Mutating a nanobody against a bacterial sterol carrier protein

The target, a bacterial sterol carrier protein: MGLFKDSDDVYDTLGVFFEELLAHPDLGTKMANLNMVMHVRYTEPLADLTLDTTLSPPVVRRGEEPERYDAWMEMKADIGNRFWLGDLNVAAAMARGQIKARGGVARLMRMIPVMKPAFGLYRARLEEMGRSDLLGAS

The starting nanobody, numbered sequentially along its chain: QVQLVESGGGLVQAGGSLRLSCAASGITLSISTMAWYRQDPGKQRALVARIYVSGRTKYDDSVKGRFTISRDNAKNTVHLQMNSLKPEDTAVYYCNARDLRSLKDYWGQGTQVTVSS

All structures and changes in binding described here were computed, not measured.

The first design, T28→I/R101→Y, was a predicted loss for binding against the starting baseline. Position 28 in CDR1 made no steady target contact with either side chain. In CDR3, tyrosine still rested on the target's P25 but replaced arginine's salt bridge to D26 with a hydrogen bond. Losing that charge pair may have mattered, though the mutations were not separated.

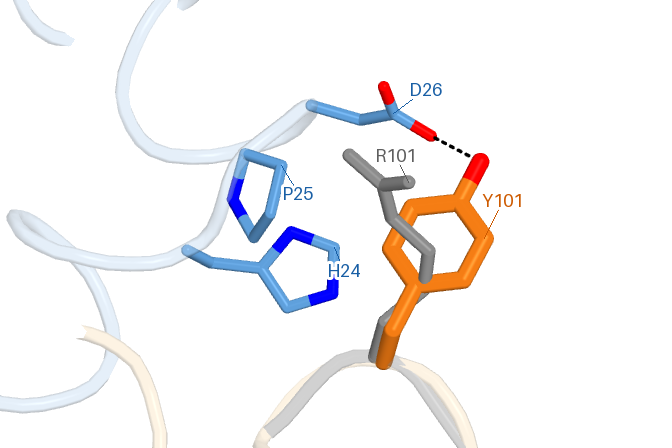
R101→Y near the target's H24, P25 and D26, with the old side chain gray, the new one orange and target residues blue. These views use one predicted model apiece and draw its polar contacts as dashes; a bond that most other predictions lack is treated as absent in the text.

The binder with R98→W came out as a far weaker predicted hit than the baseline. This CDR3 arginine had hydrogen-bonded to the backbone of the target's A124 and lain against E128. Tryptophan gave no reliable placement on the target, leaving the cause unclear.

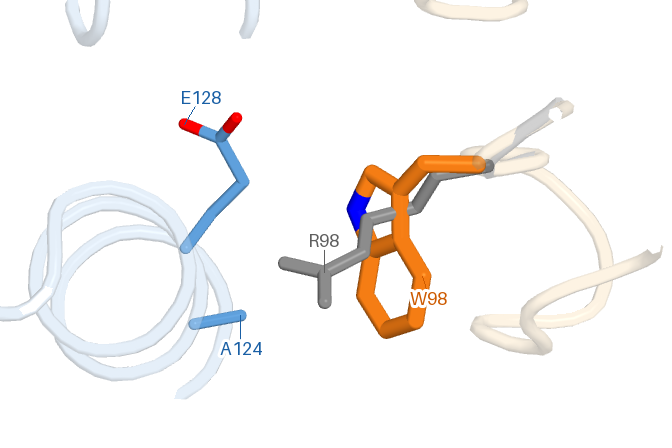
R98→W overlaid on the earlier design's pose, with the target's A124 and E128.

In the modelled complex, S54→T/L103→F bound far less favorably than the baseline. S54 in CDR2 had hydrogen-bonded to the target's E19, while L103 in CDR3 sat against L121 and A124. Both replacements added bulk, and either could have caused crowding, but the binding geometry was too uncertain to tell.

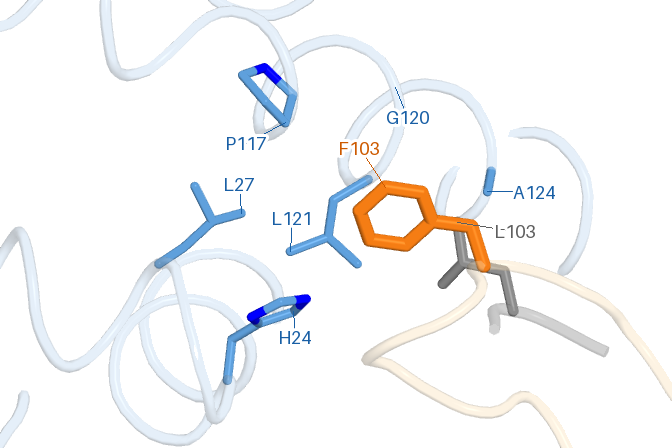
L103→F among target residues including H24, L121 and A124.

The T33→S variant was predicted to bind about the same. Threonine in CDR1 had hydrogen-bonded to the target's E20, whereas serine held no steady contact. That bond apparently contributed little here, and the starting sequence remained the baseline.

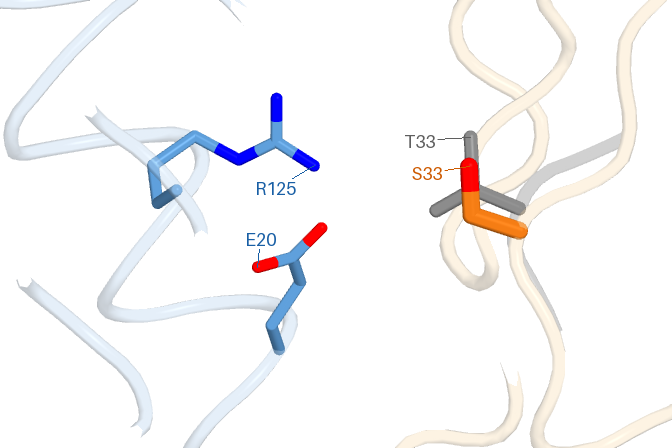
T33→S beside the target's E20 and R125.

With Y52→L, the binder's predicted grip was far worse. The CDR2 tyrosine had lain against the target's V16 and R125, and without it the complex could not be modelled with confidence. A broad ring probably covered those helical residues in a way the shorter, branched leucine could not.

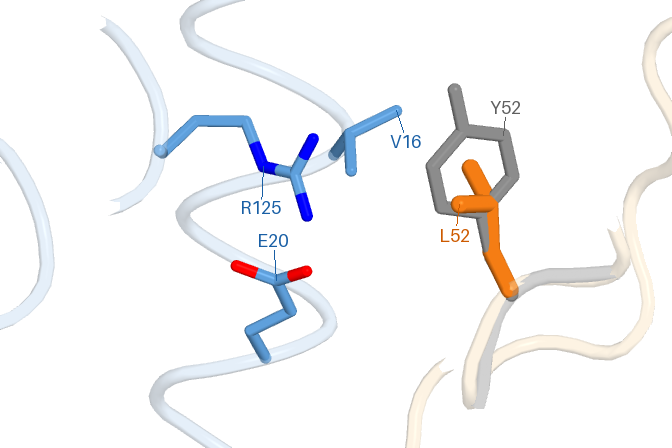
Y52→L overlaid on the earlier design's pose, with the target's V16, E20 and R125.

V53→M/R56→K was a large predicted loss for binding. In CDR2, V53 had touched the target's E20 and A23, and R56 had formed a salt bridge with E19 while lying against the like-charged R62. No dependable arrangement emerged. Preserving the positive charge was not enough in this pair, though the longer methionine could equally have been responsible.

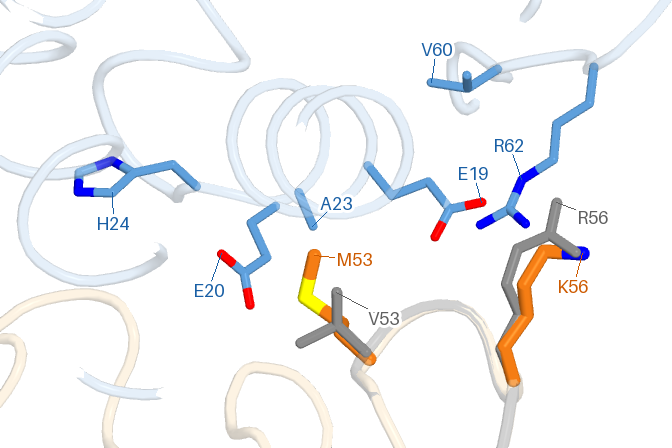
V53→M/R56→K overlaid on the earlier design's pose, with target residues including E19, E20, A23 and R62.

The binder with R101→Y/D105→K was a stronger predicted hit and became the baseline. Y101 kept the contact with the target's P25 but lost the D26 salt bridge, and position 105 in CDR3 had no steady contact before or after. These contacts did not explain the gain. Since R101→Y had also appeared in a losing pair, one plausible reading is that replacing aspartate with lysine suited the acidic target surface.

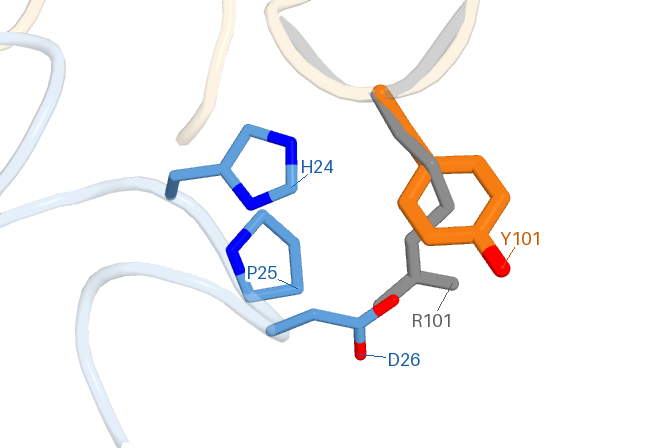
R101→Y near the target's H24, P25 and D26.

Modelled on this new baseline, R98→W bound more favorably and was carried forward. Here arginine had formed salt bridges with the target's E20 and E128, but close to the positive R125. Tryptophan instead spread over A124, R125 and E128, presumably relieving repulsion and covering more of the helix. The gain came even though the binder's R50 stopped packing against E128, and its L100 against A23 and H24. The same mutation had failed before positions 101 and 105 changed, so its value depended on the surrounding sequence.

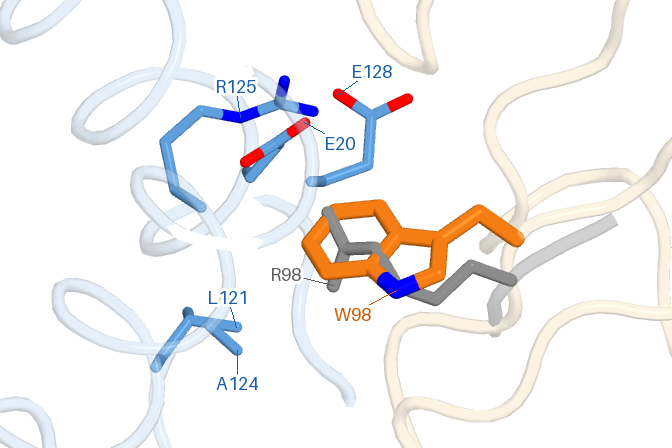
R98→W with the target's E20, L121, A124, R125 and E128.

The L29→F/Y101→R variant was predicted to bind better still and became the baseline. Position 29 in CDR1 had no steady target contact either way, and the restored R101 touched P25, where tyrosine had touched both H24 and P25. Elsewhere, the binder's T33 gained a hydrogen bond to R125, K105 gained one to the E128 backbone, and L100 regained H24, while V53 loosened from A23. This suggested that the loops had resettled, but neither mutation could be credited alone.

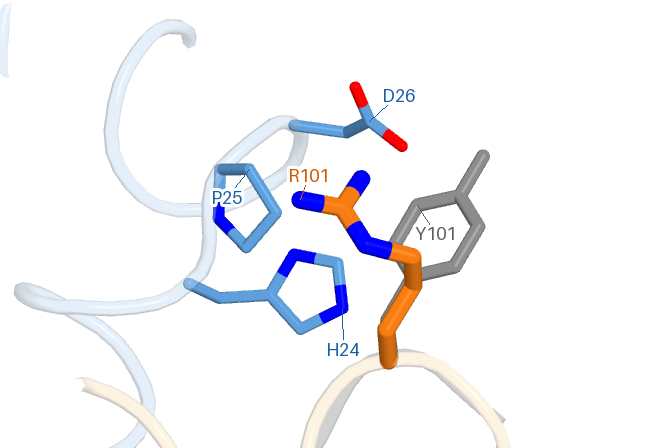
Y101→R near the target's H24, P25 and D26.

With W98→N/L100→F, the expected grip was far worse than the baseline's. W98 had covered the target's A124, R125 and E128, and L100 had nestled against E20 and H24. The variant found no convincing placement. Shrinking one CDR3 side chain while enlarging another may have spoiled the loop's fit.

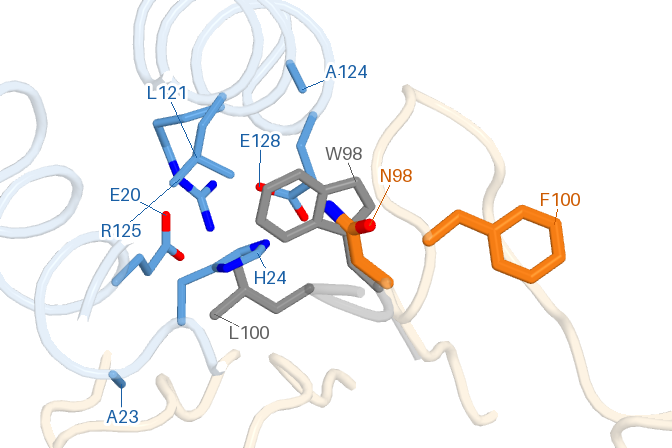
W98→N/L100→F overlaid on the earlier design's pose, with target residues including E20, H24, A124, R125 and E128.

T33→M/V53→N amounted to a large loss in predicted binding. T33 had hydrogen-bonded to the target's E20 and R125, while V53 only grazed E20 and A23. The new geometry was uncertain. Because serine had been tolerated at 33 without a steady bond, methionine's bulk seemed a likelier problem than the missing hydroxyl, although the polar asparagine may also have contributed.

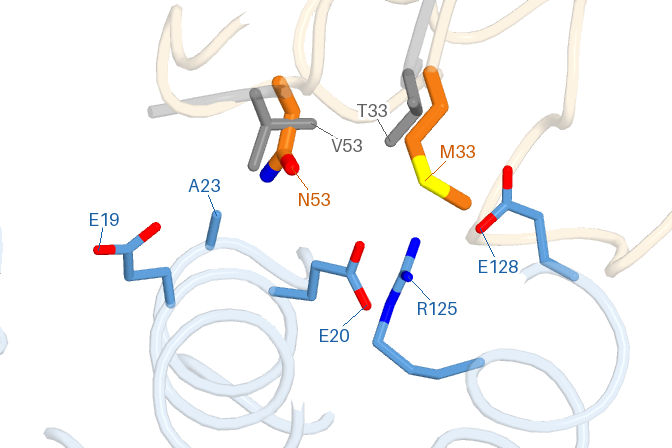
T33→M/V53→N with the target's E19, E20, A23, R125 and E128.

The binder with R56→F was a weaker predicted hit than the baseline. Phenylalanine touched the target's D12 but gave up the E19 salt bridge and the contact with R62. The binder's Y52 picked up M129, while K105 lost its backbone hydrogen bond. Pairing with E19 was apparently worth more than escaping R62's like charge.

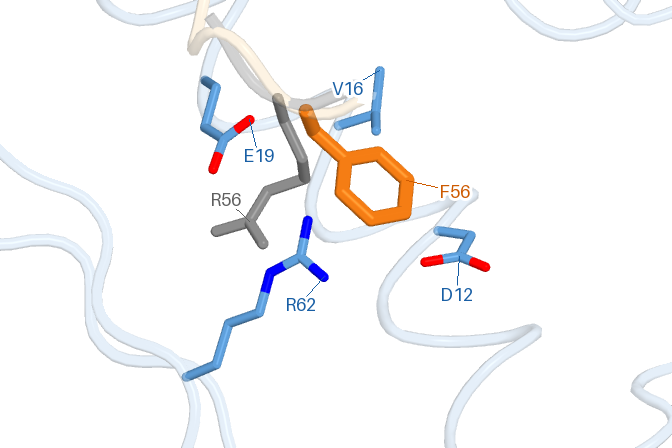
R56→F with the target's D12, V16, E19 and R62.

In the computed complex, W98→V/R101→L bound far less favorably than the baseline. Valine reached only the target's E128, leaving A124 and R125 uncovered, while L101 lay against H24 and P25. The binder's R50 regained packing on E128, but L100 lost H24 and K105 lost its hydrogen bond. The missing ring offered a plausible explanation, though a positive charge was removed as well.

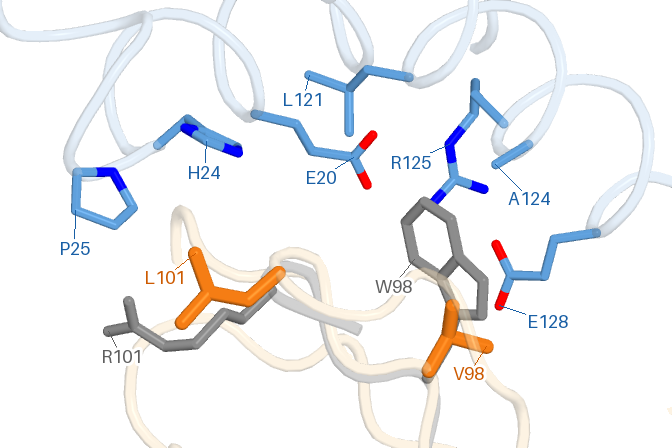
W98→V/R101→L with target residues including H24, P25, A124, R125 and E128.

The W98→R/S102→T variant was predicted to bind worse. Arginine resumed its original contacts with the target's A124 backbone and E128, and position 102 in CDR3 stayed out of steady contact. The binder's R101 recovered the D26 salt bridge and R50 packed against E128, but T33 and K105 lost their hydrogen bonds. This was consistent with tryptophan suiting the matured loop better, although S102→T was never tested alone.

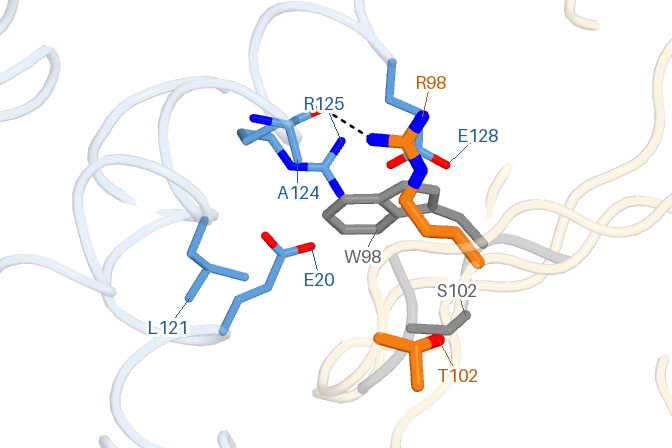
W98→R with the target's E20, L121, A124, R125 and E128.

With V53→I/S54→T, the modelled grip was about the same, and the baseline stayed. Isoleucine made fuller contact with the target's E20, and threonine preserved serine's hydrogen bond and packing with E19. Tolerance of T54 here pointed toward L103→F as the trouble in the earlier pair, though the background had since changed.

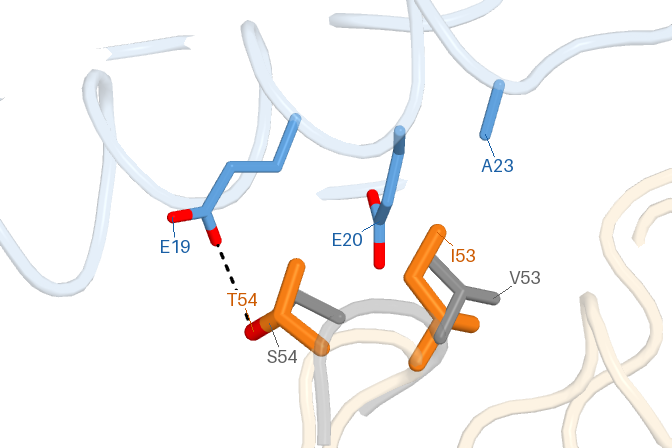
V53→I/S54→T with the target's E19, E20 and A23.

T33→L/L103→V was a large predicted loss for binding. Leucine removed the hydroxyl that had bonded to the target's E20 and R125, and valine shortened the side chain resting on A124. No trustworthy complex resulted. As with methionine, a larger nonpolar residue at 33 may have fitted poorly between charged groups, but the accompanying mutation again prevented a firm assignment.

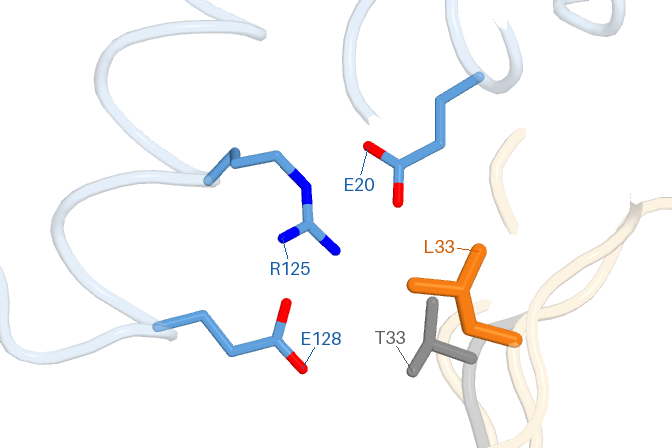
T33→L with the target's E20, R125 and E128.

The best design carried L29→F/R98→W/D105→K, with position 101 back at arginine. It had a confidently modelled interface and was predicted to bind far better than the start.

Its sequence: QVQLVESGGGLVQAGGSLRLSCAASGITFSISTMAWYRQDPGKQRALVARIYVSGRTKYDDSVKGRFTISRDNAKNTVHLQMNSLKPEDTAVYYCNAWDLRSLKKYWGQGTQVTVSS

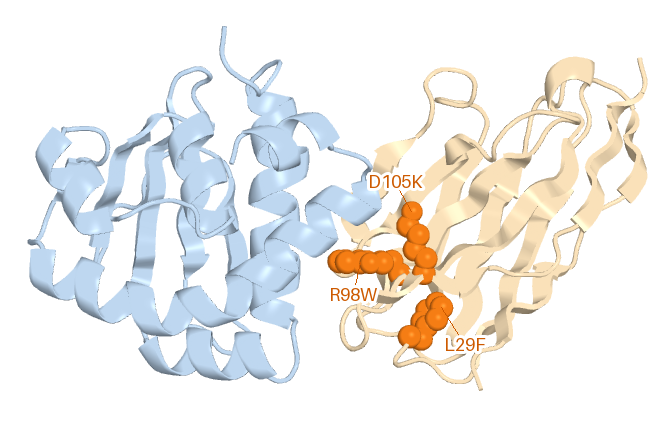
The whole final complex, with the target pale blue, the binder pale orange and side chains that differ from the start as orange spheres.

Against this target, the predictions favor aromatic cover for its helices, surrounded by partners for its acidic residues. The binder's Y52 lies on V16, and W98 covers A124, R125 and E128, although tryptophan helped only after other CDR3 changes. Positive side chains supply salt bridges from R56 to the target's E19, R50 to E128 and K58 to D12, while K105 bonds to the E128 backbone. Of these, R56 has the clearest support from mutation.

Small hydroxyl-bearing residues are favored at binder position 33, beside the target's E20 and R125, and at 54, beside E19. Valine or isoleucine suits 53. Leucines at 100 and 103 fit against E20 and H24 and against A124, respectively, while I31 and R101 rest on P25. F29 came with a gain but has no demonstrated role of its own.

The predictions argue against replacing Y52 with leucine, trading R56 for phenylalanine, or giving up W98 once the loop accommodates it. More tentatively, because those mutations came in pairs, they disfavor bulky nonpolar residues at 33 and resizing the leucines at 100 and 103.